# Side-chain recognition between a minibinder and a prolyl isomerase

The target was a peptidyl-prolyl cis-trans isomerase from Pezizomycotina.

Target sequence: MSITLHTTHGDLKIEIFCESVPKTAENFLALCASGAYDGTPFHRLIPDFMVQGGDTSQSPRNAGAENPIPKGGTSIWGSSFEDEIRTPALRHSGRGMVSMANKGPGTNASQFFITFKDAPHLDGKNTVFGRVLDGAEEGGTLEKMESVAVDKKYRPKEEKIVLQSVTIHANPLAE

Starting binder sequence: SEEDEENEAFFLSMSKEERKKFVLHLIVIVMFDGEEELYEAAAKDLGLSVEKVKKIADALRGKLRKYLDLVLFQ

The predicted pose of the binder on its target:
Amino acid sequence: MSITLHTTHGDLKIEIFCESVPKTAENFLALCASGAYDGTPFHRLIPDFMVQGGDTSQSPRNAGAENPIPKGGTSIWGSSFEDEIRTPALRHSGRGMVSMANKGPGTNASQFFITFKDAPHLDGKNTVFGRVLDGAEEGGTLEKMESVAVDKKYRPKEEKIVLQSVTIHANPLAE
Amino acid sequence: SEEDEENEAFFLSMSKEERKKFVLHLIVIVMFDGEEELYEAAAKDLGLSVEKVKKIADALRGKLRKYLDLVLFQ
Repeated sequence: MSITLHTTHGDLKIEIFCESVPKTAENFLALCASGAYDGTPFHRLIPDFMVQGGDTSQSPRNAGAENPIPKGGTSIWGSSFEDEIRTPALRHSGRGMVSMANKGPGTNASQFFITFKDAPHLDGKNTVFGRVLDGAEEGGTLEKMESVAVDKKYRPKEEKIVLQSVTIHANPLAE
Repeated sequence: SEEDEENEAFFLSMSKEERKKFVLHLIVIVMFDGEEELYEAAAKDLGLSVEKVKKIADALRGKLRKYLDLVLFQ
């Protein structure tokens, strides 16, 4: 299964490893389909490492909500969930790997990151659940995102990177 | 600064395993805006004071890429 992230800096087509990491894939795809990621920023960017986003609490839908999404975001189930480590088959093996951000074992919620470069130190710690099929190449979307200037806390300074919407493809060969 | 250099030197004097642990904690601290609980977890794991962890983290924050490379080679 594949999806396309439509960002202010271009599209990223991503394969989702539904068979290998079924719970993580279910969470991510459900958050995509529900619109929970729509309008959320890629709020942290570490050059030569990764870009981080998917904080559902920062969705425009959360503003003024009666029962707001907690800071940092939440899973589609409303609680954190277990890691799905599939090393050595799924690793942070290069540019364009998609993985869950976490605060330690079993703390997955909504936040994810996309690697600019291999990150083997995260293997066994963060669940790899996808890879970029289109947009990781030279001159592509991921390079445009990486070029955004950041402050000392790795936050985009003046140029915002926004995940505008997600298209879910029934067939990996579809657009 | 002299304080940043002193704290970086302290980090470099740590054992290989302690440096790896610190860098992994630093990644989490950066990813989640330096929440107090993350500094506390690092302090407990490394046997350091929370204040010392914060000072080392501040000294290394602008150099995260450099120390990621160091961890990869060990």

All structures and effects described here were computed predictions, and none was tested by experiment.

## Around target Lys103, Phe49 and Tyr154

The first mutant, p.Glu35Arg, replaced a binder loop glutamate that formed a salt bridge with target Lys103. Against the starting design, which served as the baseline, it seemed to hurt predicted binding badly. No reliable pose emerged, plausibly because an attraction had become a repulsion between positive charges.

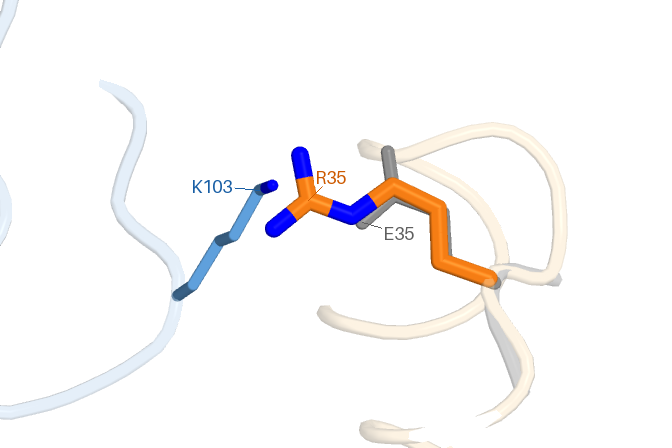
Mutation p.Glu35Arg laid onto the baseline pose near target Lys103, with the old side chain gray, the new one orange and the target's residues blue. In every panel, a dashed line is a polar contact in that particular model; a bond that most other predictions lack is treated as absent in the text.

The mutations p.Ile27Leu and p.Leu64Lys came together. Binder Ile27, in helix 2, had rested on target Phe49, and Leu64, in helix 5, on target Ile46 and Tyr154. The computed result was worse than the baseline, and the binding pose was uncertain. A charge may have suited this hydrophobic patch poorly, but the two effects could not be separated.

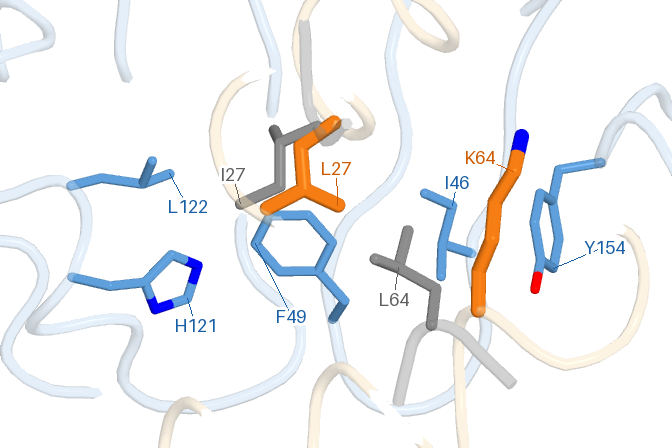
Mutations p.Ile27Leu and p.Leu64Lys with target Ile46, Phe49 and Tyr154.

With p.Glu35Trp, the binder's salt-bridge partner for target Lys103 became a large aromatic residue. This mutant was predicted to bind more loosely and could not be placed with confidence. The penalty was smaller than with arginine, consistent with losing an attraction without adding a repulsion.

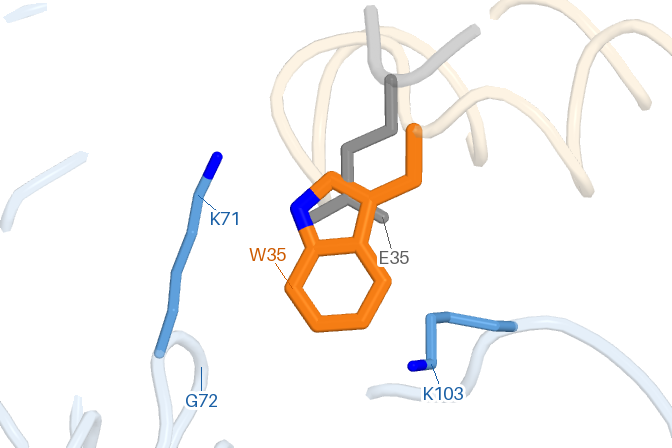
Mutation p.Glu35Trp with target Lys71, Gly72 and Lys103.

The pair p.Phe32Asn and p.Leu64Gln put amides where the binder's helix 2 had touched target Ala101, Asn102 and Lys103, and its helix 5 target Ile46 and Tyr154. In the model, this was a strongly affinity-reducing change. No dependable pose was found, probably because nonpolar packing was lost at one or both sites.

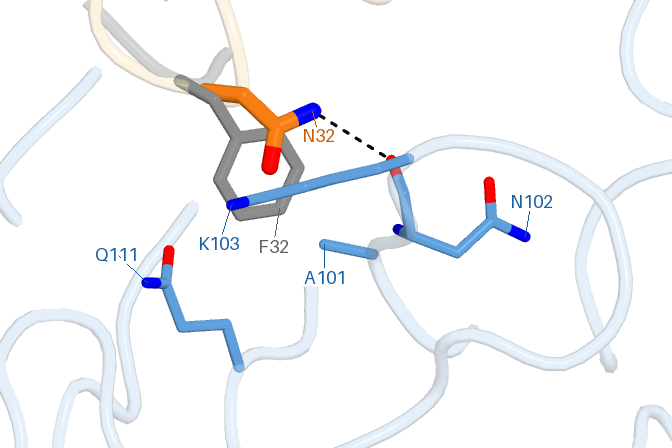
Mutation p.Phe32Asn with target Ala101, Asn102, Lys103 and Gln111.

In binder helix 4, p.Arg61Glu reversed the charge of a residue that made a backbone hydrogen bond to target Tyr154. The mutant gained predicted affinity and became the baseline. The glutamate lay against target Lys152 and Lys153, whose positive charges presumably favored an acid. Elsewhere, binder Met31 reached target Ala101, while binder Leu24 and Asp33 lost contact with target Lys125 and Arg155, respectively.

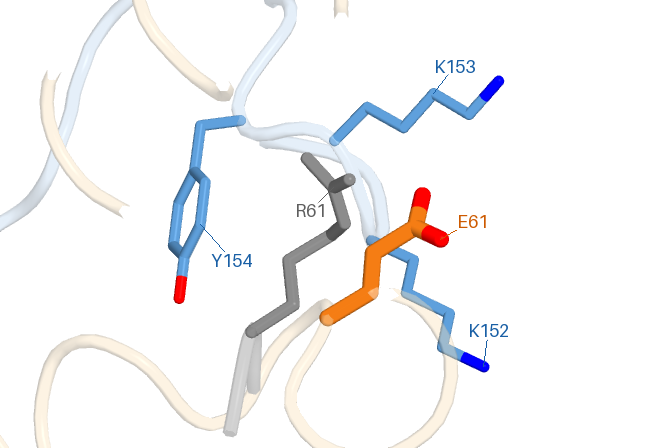
Mutation p.Arg61Glu with target Lys152, Lys153 and Tyr154.

## From target Phe49 to Met50 and His121

The mutation p.Leu68Ile moved the branch point of a binder helix 5 side chain that leaned on target Phe49. It appeared to help modelled binding greatly and was carried forward. Isoleucine kept the same partner, binder Phe73 met target His121, and binder Arg65 shifted its packing from target Pro47 to Asp48. The helix may have settled differently, although these small shifts did not clearly explain so large a gain.

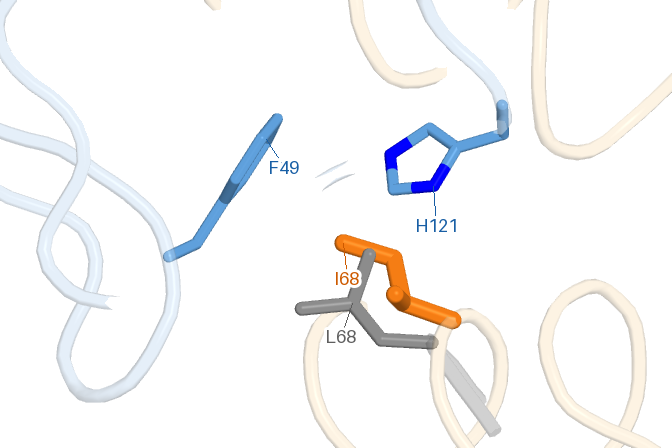
Mutation p.Leu68Ile with target Phe49 and His121.

The next mutant combined p.Met31Asn and p.Glu61Gln. Binder Met31, in helix 2, had nestled among target Met50, Gln52, Ala101 and Phe113, while binder Glu61 now had a salt bridge to target Lys153 and a backbone hydrogen bond to Tyr154. Compared with the baseline, the prediction was far worse, with no trustworthy pose. Emptying a largely hydrophobic pocket and removing a charge pair could both have contributed.

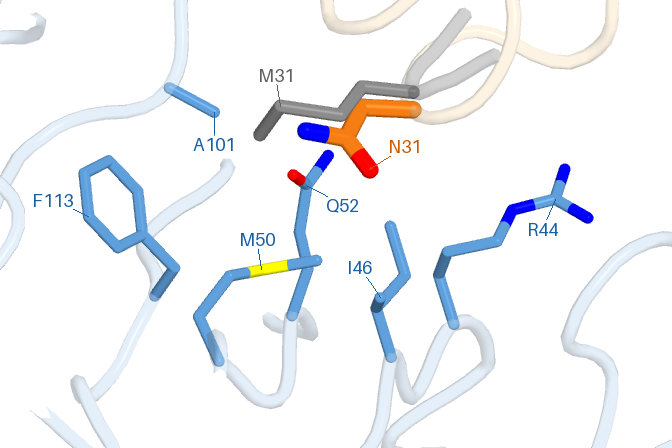
Mutation p.Met31Asn with target Met50, Gln52, Ala101 and Phe113.

Earlier in binder helix 2, p.Leu24Met altered a side chain that touched target His121 and Lys125 in the current baseline. The mutant was predicted to bind more tightly, and the mutation was kept. Methionine had the same partners, and binder Phe73 lost a contact with target Asp118. The contacts left the gain unexplained, though a flexible, unbranched chain may have fitted more comfortably.

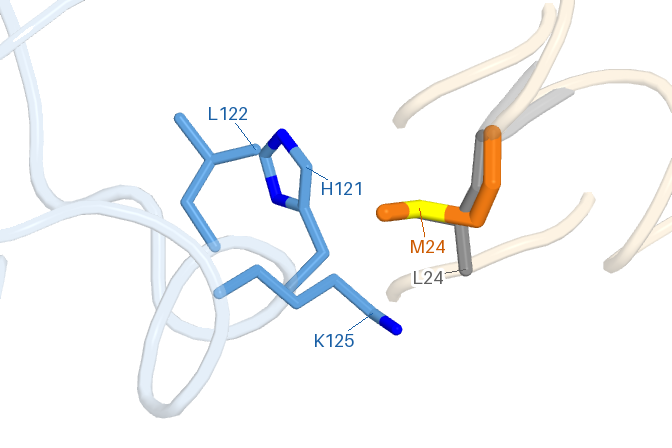
Mutation p.Leu24Met with target His121, Leu122 and Lys125.

## Target Arg44, Lys103 and the Met50 pocket

The mutation p.Val30Glu changed a binder helix 2 residue whose backbone hydrogen-bonded to target Arg44 and which packed against target Tyr154. It was computed to be a sharply affinity-reducing change. The backbone bond survived, but the packing disappeared, as did the bond from binder Glu61 to that tyrosine. Despite the basic residues nearby, this spot apparently called for a nonpolar side chain.

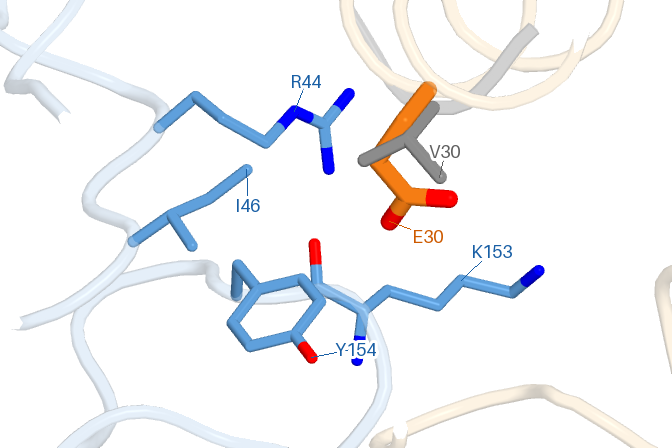
Mutation p.Val30Glu with target Arg44, Ile46, Lys153 and Tyr154.

In the adjoining binder loop, p.Asp33Arg replaced the salt-bridge partner of target Arg44. The mutant lost much of its predicted affinity. The new arginine sat near target Arg44 and Arg155, making charge repulsion the likely cause, and binder Met31 no longer reached target Ala101.

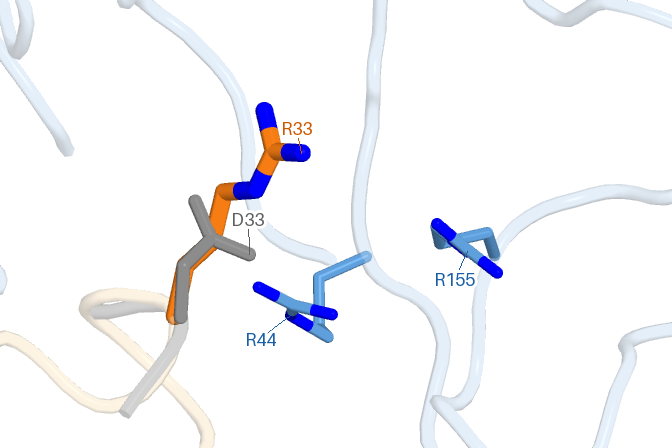
Mutation p.Asp33Arg with target Arg44 and Arg155.

In binder helix 3, p.Leu38Phe enlarged a side chain that lay against target Lys103. This seemed to harm modelled binding severely. No convincing pose remained to show why, but the rigid ring may have crowded the lysine or the binder's own helices.

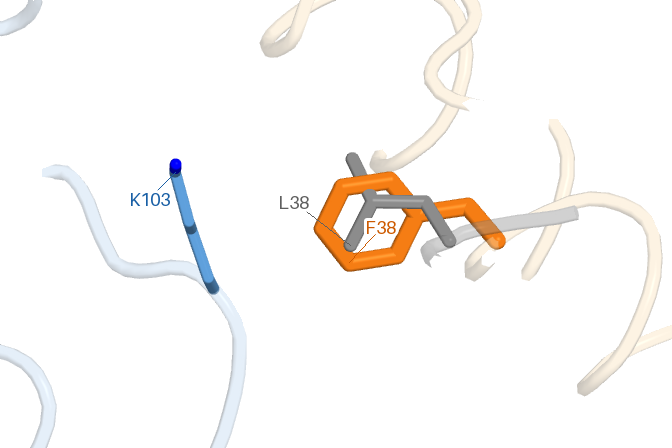
Mutation p.Leu38Phe with target Lys103.

The single mutation p.Met31Thr shortened the binder side chain lodged among target Met50, Gln52, Ala101 and Phe113. Its predicted binding was worse than the baseline's. Threonine retained the packing and backbone hydrogen bond with target Gln52 but lost the other partners, suggesting that the pocket needed methionine's reach.

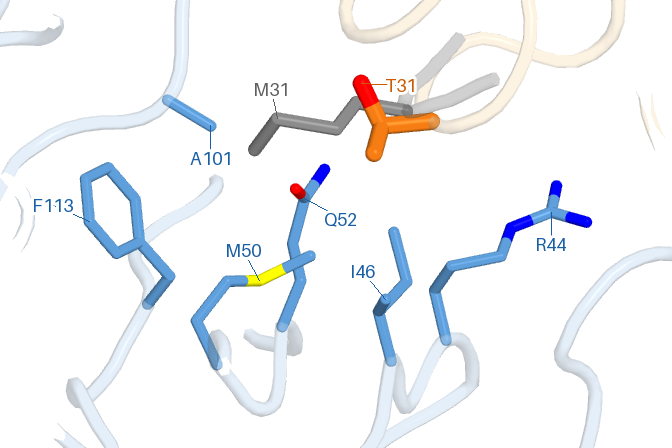
Mutation p.Met31Thr with target Met50, Gln52, Ala101 and Phe113.

## The flanks at target Tyr154, His121 and Lys103

Another mutant paired p.Glu61Asp with p.Leu64Tyr. Both binder residues had made backbone hydrogen bonds to target Tyr154; the leucine also packed against it, and the glutamate paired with target Lys153. The mutant was expected to bind far more loosely. Aspartate kept the salt bridge but lost its backbone bond, while the new tyrosine added contacts with target Ile46 and Phe49. Binder Val30 and Met31 parted from target Tyr154 and Ala101, respectively, so either mutation may have unseated helix 2.

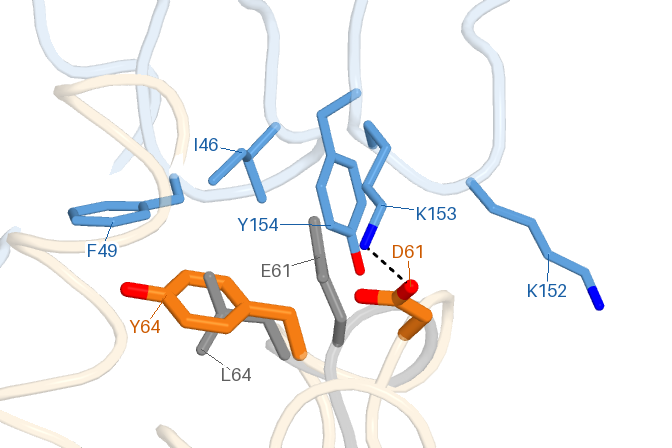
Mutations p.Glu61Asp and p.Leu64Tyr with target Ile46, Phe49, Lys153 and Tyr154.

Two binder valines were enlarged by p.Val30Ile and p.Val71Tyr. The first had contacted target Arg44 and Tyr154, whereas the second, in helix 5, had no lasting partner in this baseline. Together they made a predicted affinity-reducing change. Isoleucine preserved both contacts, and tyrosine found no stable one. Binder Met31 lost target Phe113 as binder Phe73 gained target Lys117 and Asp118, hinting at an indirect effect that could not be assigned to either mutation.

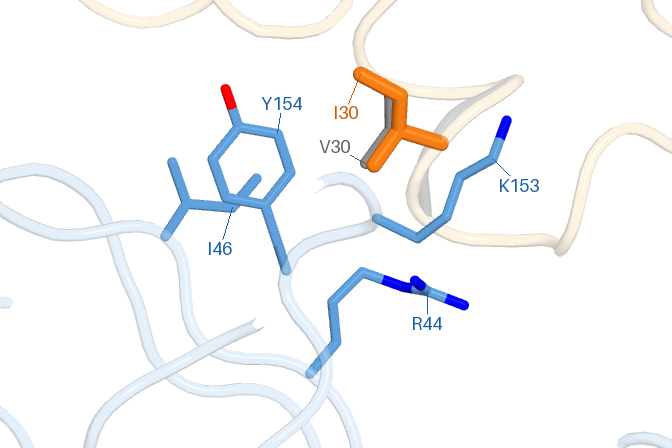
Mutation p.Val30Ile with target Arg44, Ile46, Lys153 and Tyr154.

The mutations p.Phe32Val and p.Phe73Tyr changed two binder rings, the first lying on target Ala101, Asn102 and Lys103, and the second, in helix 5, on target Pro120 and His121. The mutant suffered a large loss of computed affinity. Valine reached only target Lys103, while tyrosine kept its packing and added a hydrogen bond to target His121. The lost surface may have outweighed the new bond, though neither mutation was examined alone.

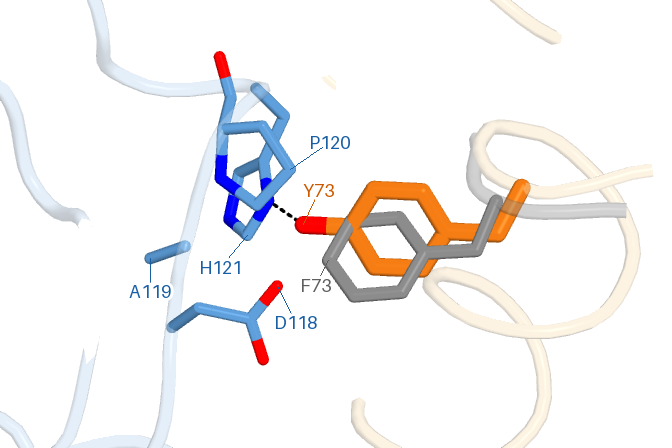
Mutation p.Phe73Tyr with target Asp118, Ala119, Pro120 and His121.

With p.Val30Arg, a long cationic side chain replaced the binder valine beside target Arg44 and Tyr154. It appeared to damage predicted binding heavily. Only the backbone bond to target Arg44 remained there, and binder Glu61 lost both its salt bridge and its backbone bond. Since both charges had fared poorly at position 30, lost nonpolar packing was a likelier explanation than the sign of the charge.

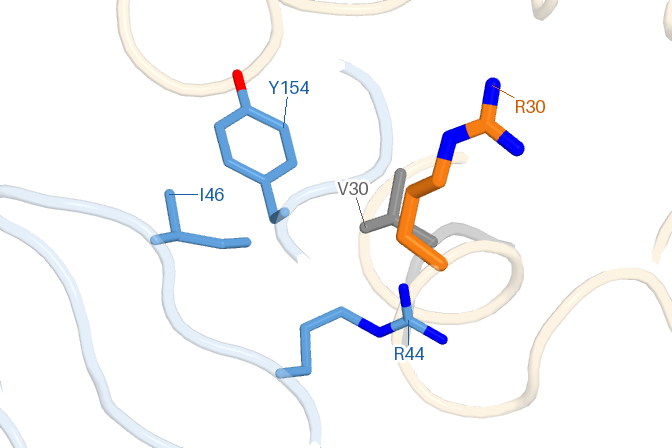
Mutation p.Val30Arg with target Arg44, Ile46 and Tyr154.

The mutation p.Val30Ile, beside target Arg44 and Tyr154, then recurred with p.Arg65Pro. Binder Arg65, early in helix 5, had touched target Asp48 and hydrogen-bonded to its backbone, while lying near the like-charged target Lys117. The prediction was better than for the baseline, and both mutations were retained. Isoleucine kept valine's contacts, and proline settled on target Ile46 and Tyr154. Binder Leu64 reached target Ile46, binder Ile68 met target His121, and binder Asp69 formed a salt bridge with target Lys117, although binder Phe73 left target Pro120 and His121. Relieved repulsion and added packing plausibly helped, but neither mutation could be credited alone.

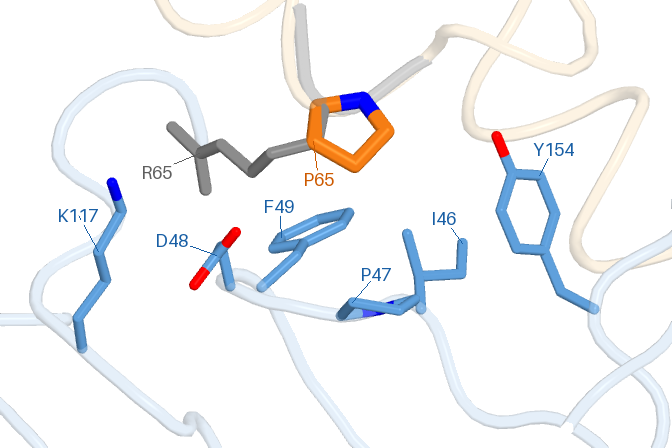
Mutation p.Arg65Pro with target Ile46, Asp48, Lys117 and Tyr154.

The mutation p.Glu35Asp shortened the binder loop acid paired with target Lys103. The mutant was predicted to bind about as tightly as the baseline, which stayed in place. The salt bridge persisted, suggesting that charge mattered more than length here.

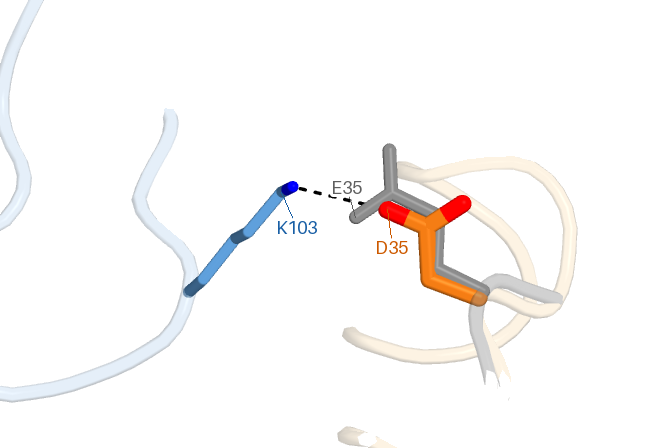
Mutation p.Glu35Asp with target Lys103.

## The interface as a whole

The best design carried p.Leu24Met, p.Val30Ile, p.Arg61Glu, p.Arg65Pro and p.Leu68Ile. Its interface was modelled with confidence, and its predicted binding was far better than that of the start.

Final binder sequence: SEEDEENEAFFLSMSKEERKKFVMHLIVIIMFDGEEELYEAAAKDLGLSVEKVKKIADALEGKLPKYIDLVLFQ

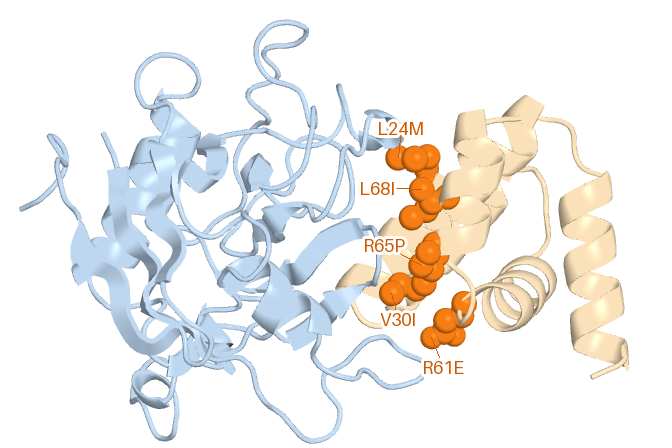
The final complex, with the target pale blue, the binder pale orange and the side chains that differ from the start as orange spheres.

The predictions favored a nonpolar center on binder helix 2, with a long Met31 in the pocket lined by target Met50 and Phe113, and an aromatic Phe32 along target Ala101 to Lys103. Around it, they preferred binder Met24 against target His121, binder Ile27 and Ile68 against target Phe49, and modest nonpolar side chains at binder positions 30, 64 and 65 beside target Tyr154. The evidence for positions 27, 32, 64 and 65 came only from double mutants.

They also favored acids at binder positions 33, 35 and 61, facing target Arg44, Lys103 and Lys153, respectively, with either acid serving at 35. The choices to avoid, by these predictions, were arginine at those three sites, either charge at 30, a short polar residue at 31, and an aromatic ring at 38 or possibly 64.